# Fitting a minibinder to bis(5'-nucleosyl)-tetraphosphatase

How does a small protein grip a surface where oily side chains lie among charged ones? Covering nonpolar groups is generally favorable, but every polar group pulled out of water needs a new partner. That is the problem posed by this site on the symmetrical bis(5'-nucleosyl)-tetraphosphatase from Spirochaetota.

Target sequence: MDSDVKLLKKYLKNKNRISHSVSTAEYMRSFATFYSIDKNNAYFCGLYHDIGKELSGDEILAYVDTFNNRGIFSIDYLDFKKKYPSLLHGVASAEILISEIGLSDKDIITAICSHTLGARGLSRLSKYTFMMDFCEPLRRHEDSVKVFKILTSDKNFDRAYLMTYHYQLKELLDNYKEICLETVEGYNEAKMISCP

The binder has 81 residues and meets the target with two helices and a long loop.

Starting design: GSDDDLIILILMLQILLLAVAEYLIDVINNTGDPEAKALAKSKLDAVIEILEALKELLRELDDDYYGYGYFDYFDDDFDDD

The predicted pose of the binder on its target:
């Protein structure tokens, strides 16, 4: 929708990031009802999940502070957010949408907030947003291809969700990167669901 | 370059195939005709195989713009200076 892309362009200037957002929206909408997910909610999450991506670290932190005062999303990234504010661009994105267009759907808000780091207790929409950000077709790494196949060819939502955590955690470990506790909790829950 | 033209063509084809996939999924979800449902499933499987092949072709083109998400942000300096 031209008006929807107009809001996106207010915050994103990089054409590749706009293309990623549109691609994610289209892929999420195309497969949503196969997994009993509302296609309009899926499109919205995909289109706007990265609207805060081009904010500076200080701008992200300011949006995150405003958002946290609302009490909608209970995860506290305090020490982690100070080190890596870019990882919280999803929380900043949710705050932009609340401020700009009065977004009030808590499921959509949560899906956008959690799309980078995951968490335990995510709804189907949140899980879908998390893994589609990783496996949409403009993602060109081998593991993105594997997750896409699990989700679309194998039609195995729970395993695609687990493997999204698996590949991201493996890359973090292999490169000695700090791991967010909420990501680990998301992985453990995904493992329990997929392999009870 | 000629690789850039190929990438654009692949992206355009993906968009068309996504529209077809969405249509086929709507048929699968809403039809009461078992034969129409089975045919739509078979066509959807074929469309998904093509989408997978296009994604693999994009991977073979040397372009690392889109990485692993979470991992990418550790060295991603959104410098606010």
């Amino acid at each position: 929708m031209d008006s929807d892309v107009k809001l996106l362009k207010k915050y994103l200037k990089n054409k590749n990031r706009i293309s990623h957002s549109v691609s994610t929206a289209e892929y999420m909408r195309s497969f949503a009802t196969f997994y009993s997910i509302d296609k309009n909610n899926a499109y919205f999450c995909g289109l706007y999940h990265d609207i805060g991506k081009e904010l500076s670290g200080d701008e992200i932190l300011a949006y995150v502070d405003t958002f946290n005062n609302r009490g909608i999303f209970s995860i506290d990234y305090l020490d982690f957010k100070k080190k890596y504010p870019s990882l919280l661009h999803g929380v900043a994105s949710a705050e932009i949408l609340i401020s700009e267009i009065g977004l009030s759907d808590k499921d959509i808000i949560t899906a956008i907030c959690s799309h980078t780091l995951g968490a335990r207790g995510l709804s189907r929409l949140s899980k879908y947003t998390f893994m589609m950000d990783f496996c949409e077709p403009l993602r060109r790494h081998e593991d993105s291809v594997k997750v896409f196949k699990i989700l679309t060819s194998d039609k195995n939502f729970d395993r695609a969700y687990l493997m999204t955590y698996h590949y991201q955690l493996k890359e973090l470990l292999d490169n000695y990167k700090e791991i967010c506790l909420e990501t680990v909790e998301g992985y453990n829950e995904a493992k329990m669901i997929s392999c009870p | 370059g000629s690789d850039d033209d190929l990438i654009i063509l692949i992206l355009m084809l993906q968009i068309l195939l996504l529209a077809v996939a969405e249509y086929l999924i709507d048929v699968i979800n809403n039809t009461g005709d078992p034969e129409a449902k089975a045919l739509a499933k078979s066509k959807l499987d074929a469309v998904i195989e093509i989408l997978e092949a296009l994604k693999e072709l994009l991977r073979e083109l040397d372009d690392d713009y889109y990485g692993y998400g979470y991992f990418d942000y550790f060295d991603d300096d959104f410098d606010d200076d």

All structures and binding outcomes here are computed, not measured. Each mutant is made from the current lead, the best design so far.

## K55M

In the binder's second helix, K55 hydrogen-bonds to target S144 and the backbone of C135, E136 and R139, and lies against P137, V145 and F148. What is the expected outcome of K55M?

Probably improved binding, and this mutant becomes the current lead. Methionine gives up the hydrogen bonds but stays against target P137, V145 and F148. These nonpolar neighbors may prefer an uncharged chain that is easier to take out of water.

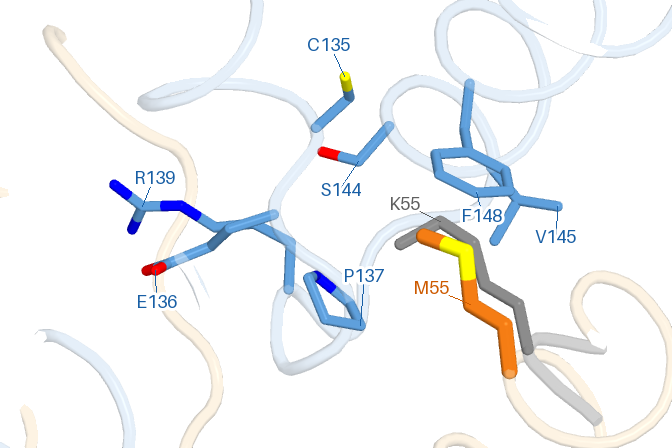
K55M, with the old side chain in gray, the new one in orange and target residues, including P137, S144, V145 and F148, in blue. Dashes in these pictures mark polar contacts in a single prediction; only those that persist from model to model count as bonds in the text.

## F71P

In the binder's loop, F71 rests on target E171 and L172. Following F71P, how does the mutant compare with the current lead?

It is predicted to bind better, so the lead now carries K55M+F71P. The pose shifts, P71 meets target F134 and R139, and binder R59 gains hydrogen bonds to the backbone of target P137 and R139. Proline restricts the backbone and may favor this new arrangement.

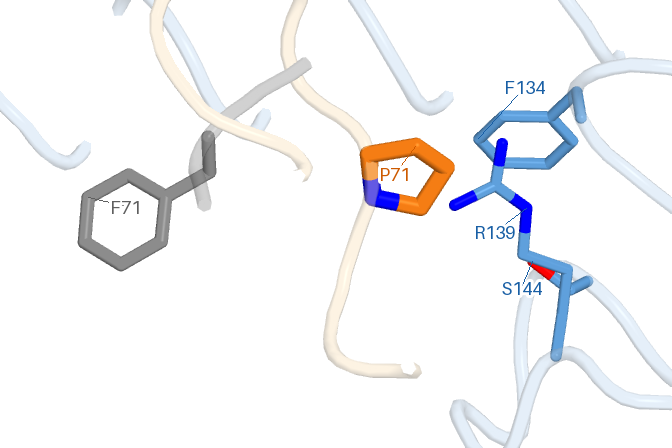
F71P near target F134, R139 and S144, with the old binder laid onto the new pose.

## E52D

Binder E52, in the second helix, lies along target F148 and K149. What's E52D likely to do to binding?

Likely diminish it greatly, so E52 stays. Aspartate still touches target K149 and hydrogen-bonds to S153, but loses F148. Since the charge is unchanged, glutamate's extra reach seems to matter.

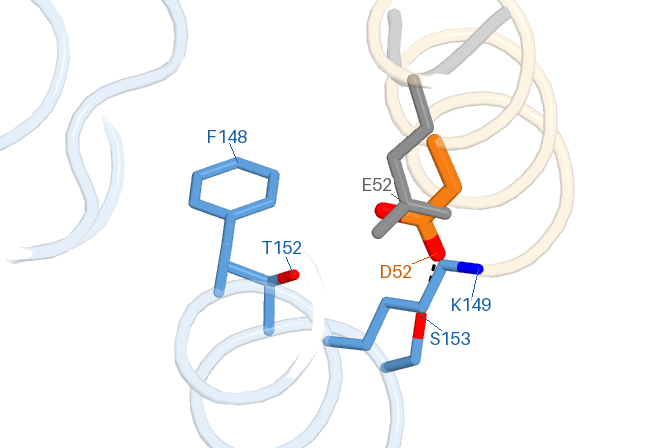
E52D beside target F148, K149, T152 and S153.

## E22R

In the binder's first helix, E22 forms salt bridges with target R29 and K39 and touches S30. What should we expect of E22R?

Probably much weaker binding, and the edit is dropped. Arginine pairs with target E26 and hydrogen-bonds to S30, but forfeits the original bridges and brings positive charge close to R29. The new bonds apparently cannot cover that cost.

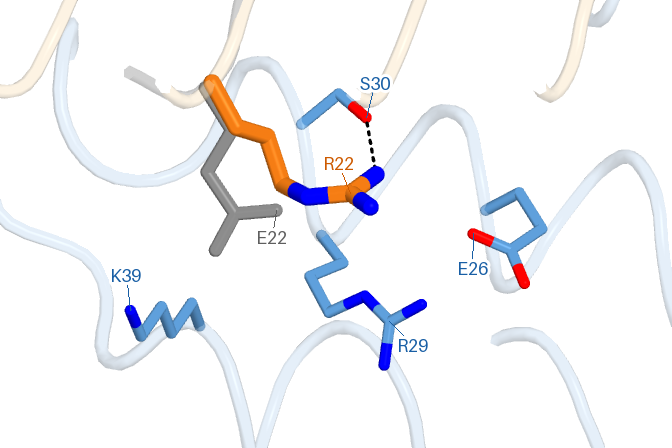
E22R among target E26, R29, S30 and K39.

## N29L

Further along that helix, binder N29 hydrogen-bonds to the side chain and backbone of target T33. How does N29L compare with the current lead?

It is predicted to bind worse and is set aside. Leucine touches target T33, but its side chain cannot form hydrogen bonds, which probably explains the loss.

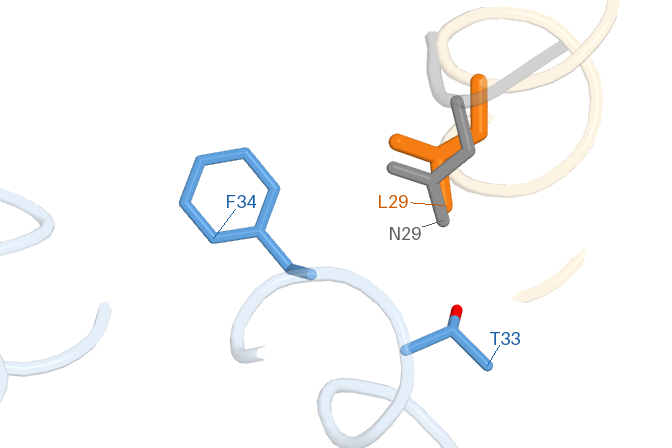
N29L beside target T33 and F34.

## I28P

Binder I28, also in the first helix, only grazes target F34. What's I28P likely to do?

Likely weaken binding sharply, so I28 remains. Proline makes no lasting target contact, and neighboring binder N29 loses its hydrogen bonds to target T33. Lacking a backbone amide hydrogen, proline may distort the helix.

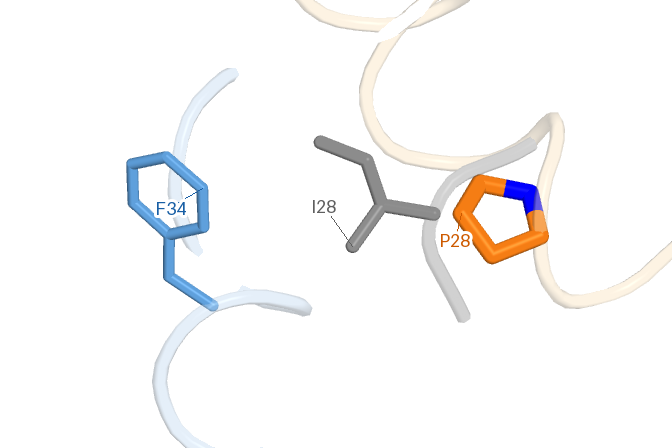
I28P near target F34.

## L18I

Binder L18 sits against target E26, Y27 and S30, and its backbone hydrogen-bonds to S30. What is the expected outcome of L18I in this first-helix position?

Probably diminished binding, and leucine is kept. Isoleucine preserves the hydrogen bond but no longer packs against target S30, while binder Q14 loses target Y27. Branching nearer the backbone seems to fit less well.

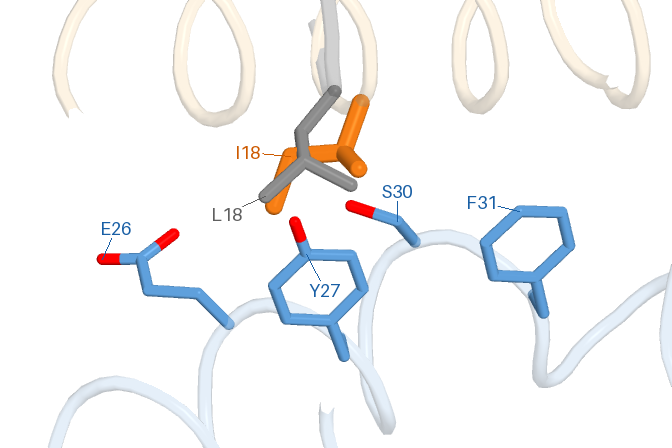
L18I with target E26, Y27, S30 and F31.

## F78K

In the binder's loop, F78 contacts target N16, R17, H20 and R139, and its backbone hydrogen-bonds to N14. Following F78K, where does the mutant stand?

Below the current lead in predicted binding, so it is discarded. Lysine finds no stable partner. It lacks the ring's broad surface, and the target's arginines may repel it.

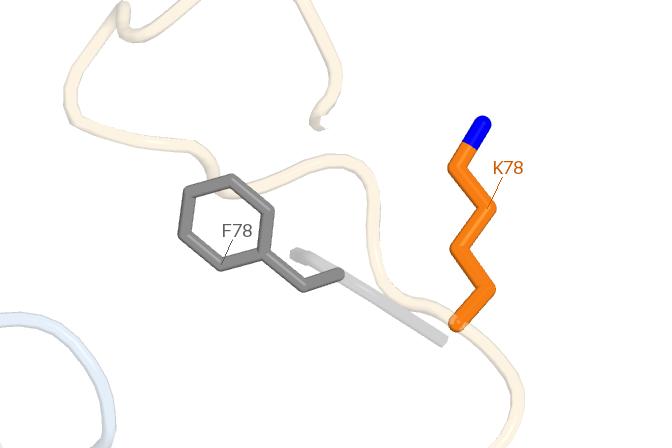
F78K, with the old binder laid onto the new pose and no target residue close enough to draw.

## F74E

Binder F74, another loop ring, nestles among target Y84, L87, L172 and K177. What's F74E likely to do to binding?

Likely diminish it, and F74 stays. Glutamate merely brushes target K177. A carboxylate is presumably a poor match for this largely hydrophobic patch, even with a lysine nearby.

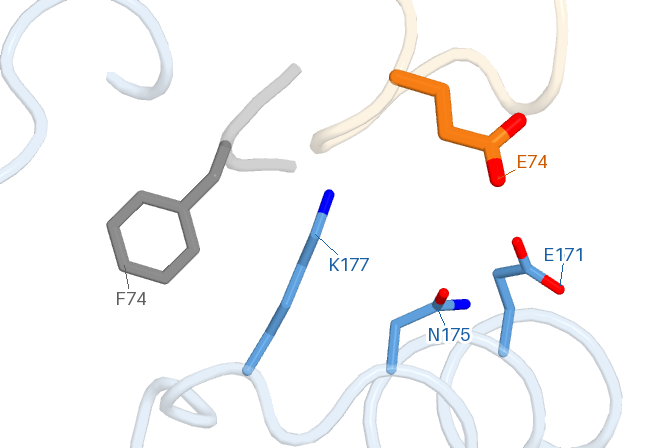
F74E near target E171, N175 and K177, with the old binder laid onto the new pose.

## L58M

In the second helix, binder L58 makes only glancing contact with target L138. What outcome should we expect from L58M?

Probably weaker binding, leaving the lead unchanged. Methionine makes similarly faint contact with target R140. The contacts do not explain this result.

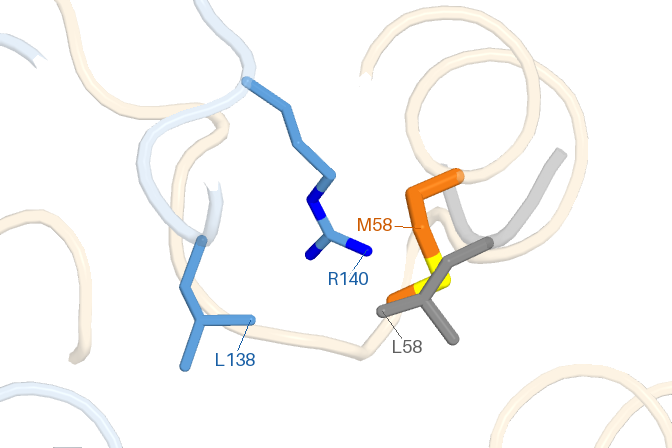
L58M near target L138 and R140.

## N29H

Return to binder N29 and its hydrogen bonds with target T33. With polar histidine there, how does N29H compare with the current lead?

It is predicted to bind far worse and is not kept. Like leucine, histidine touches target T33 without those bonds. Polarity alone seems insufficient, perhaps because the ring cannot reproduce the amide's geometry.

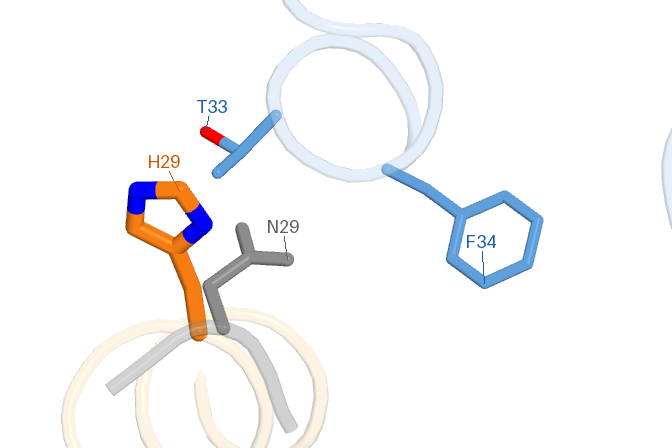
N29H beside target T33 and F34.

## Y73S

From the binder's loop, Y73 presses against target L87, T116, L117, L172 and T183 and hydrogen-bonds to the backbone of C180. What's Y73S likely to do?

Likely reduce binding a great deal, so tyrosine remains. The pose shifts, and serine offers only a backbone hydrogen bond to target S86. Binder Y70 now reaches target L117, but apparently cannot make up for the missing ring.

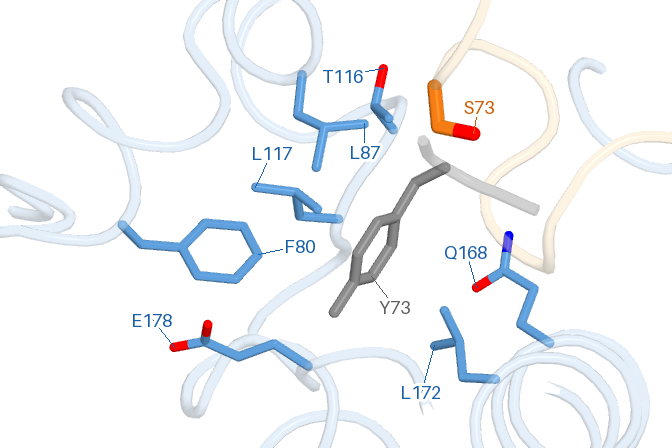
Y73S with target residues including L87, T116, L117 and L172.

## E22D

Binder E22 bridges target R29 and K39. What is the expected outcome of E22D, which preserves the charge?

Probably greatly diminished binding, and the edit is dropped. Aspartate retains target S30 and the K39 bridge but loses R29. Together with E22R, this suggests that the position needs both negative charge and length.

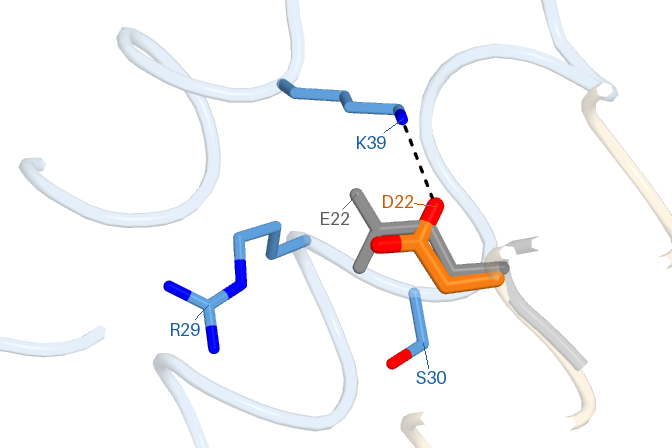
E22D beside target R29, S30 and K39.

## Y68W

In the loop, binder Y68 touches target N16, H20, L138, R139 and R140 and hydrogen-bonds to the H20 backbone. How does Y68W fare against the current lead?

Its modelled binding is worse, so it is set aside. Tryptophan gains target R17, loses R140 and hydrogen-bonds to the N16 backbone instead. The larger ring may fit awkwardly, though the contacts offer no clear cause.

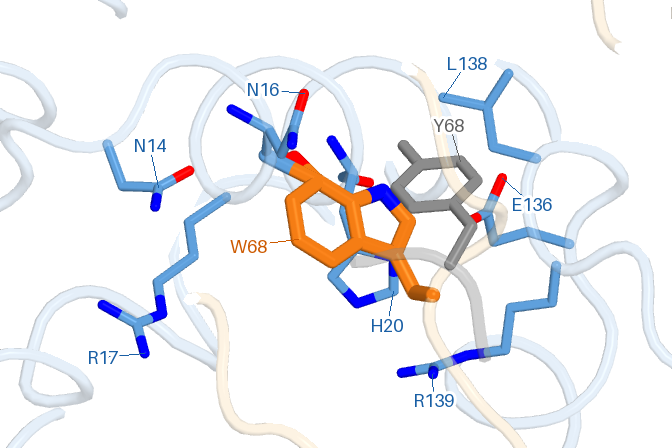
Y68W among target residues including N16, R17, H20, L138 and R139.

## D79E

Near the binder's end, D79 just skims target N14. What's D79E likely to do to binding?

Likely diminish it, and D79 stays. Glutamate lightly touches target N14 and R17. Elsewhere, binder I25 loses target T33 and binder R59 loses its bonds to the target backbone, but nothing local explains the decline.

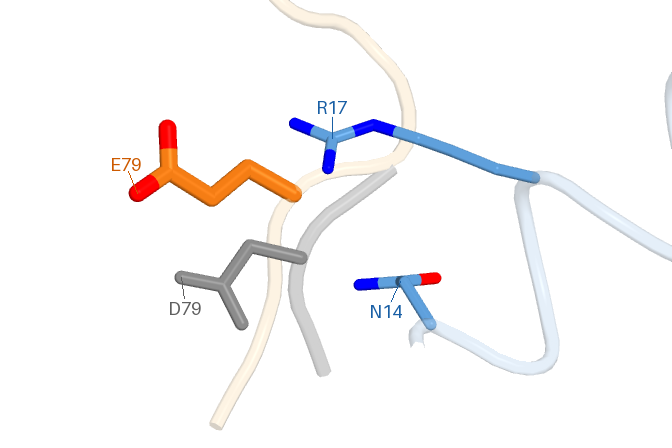
D79E near target N14 and R17.

## R59I

In the second helix, binder R59 hydrogen-bonds to the backbone of target P137 and R139. It also lies against target R140, bonding to it through its own backbone. What should we expect of R59I?

Probably improved binding, and the current lead becomes K55M+F71P+R59I. Isoleucine trades those bonds for packing against target R140, H141 and E142. Binder Q14 and L58 now reach target P137, and binder M55 regains target F148. Closer packing, and perhaps less positive charge beside target R140, may outweigh the lost bonds.

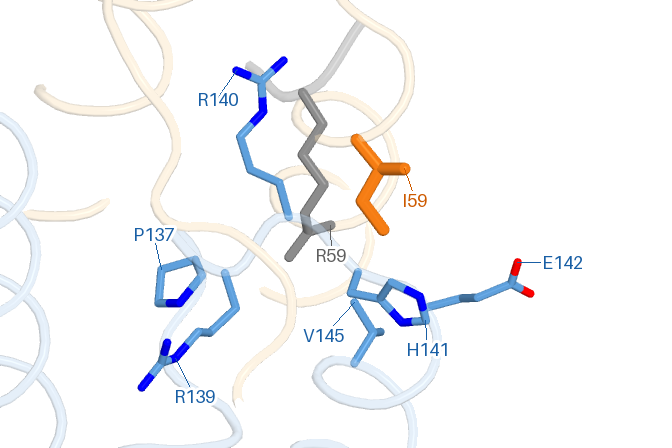
R59I with target residues including P137, R139, R140, H141 and E142.

## Y68L

In this lead, binder Y68 rests on target H20, L138 and R139. Following Y68L, how does the mutant compare?

It is predicted to bind comparably, and the lead keeps tyrosine. Leucine contacts target N16 and H20. A ring appears dispensable here, and a smaller side chain seems better tolerated than tryptophan.

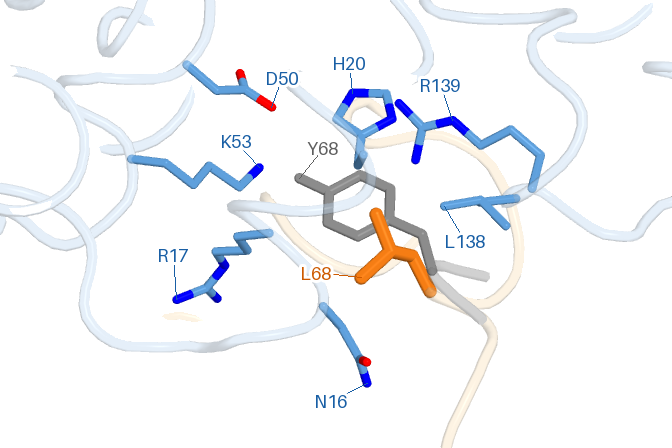
Y68L among target residues including N16, H20, L138 and R139.

## D75G

Binder D75, in the loop, has only marginal contact with target K53. What's D75G likely to do to binding?

Likely little or nothing, and the edit is not carried forward. Glycine has no persistent target contact, suggesting that the aspartate contributes little.

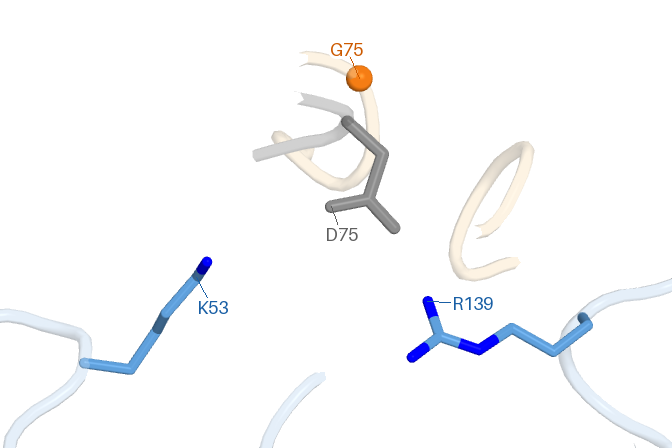
D75G near target K53 and R139.

## What this target wants

The best design overall carries K55M+R59I+F71P and is predicted to bind far better than the start, with a confidently modelled interface.

Final design: GSDDDLIILILMLQILLLAVAEYLIDVINNTGDPEAKALAKSKLDAVIEILEALMELLIELDDDYYGYGYPDYFDDDFDDD

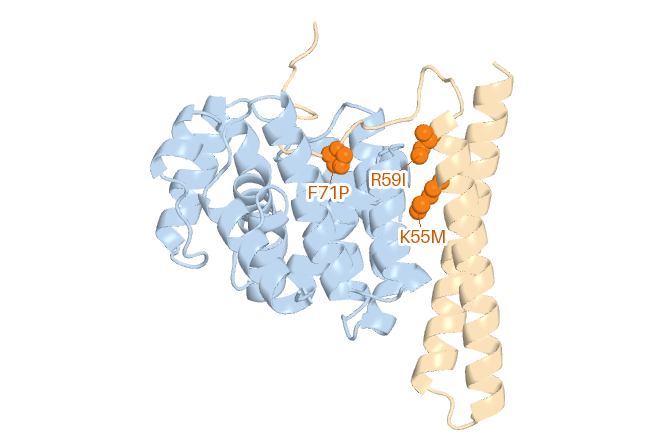
The whole final complex, with the target in pale blue, the binder in pale orange and the side chains that differ from the start as orange spheres.

On the binder's first helix, the predictions favor leucine at 18 against target Y27 and S30, glutamate at 22 to reach target R29 and K39, and asparagine at 29 to hydrogen-bond with target T33. On the second, they favor glutamate at 52 along target F148 and K149, with nonpolar methionine at 55 and isoleucine at 59 against the target's stretch from P137 to F148.

In the binder's loop, they favor proline at 71 and aromatic rings at 73 and 74 to cover the hydrophobic patch around target L87 and L172. Binder position 68 accepts tyrosine or leucine, and 75 tolerates glycine.

The predictions argue against shortening the binder's glutamates at 22 and 52, reversing the charge at 22, putting proline in the helix at 28, enlarging 68 to tryptophan, or trading the rings at 73, 74 and 78 for the small or charged residues tried. Even mild edits at 18, 58 and 79 carry a predicted cost, so chemical similarity is no guarantee of fit.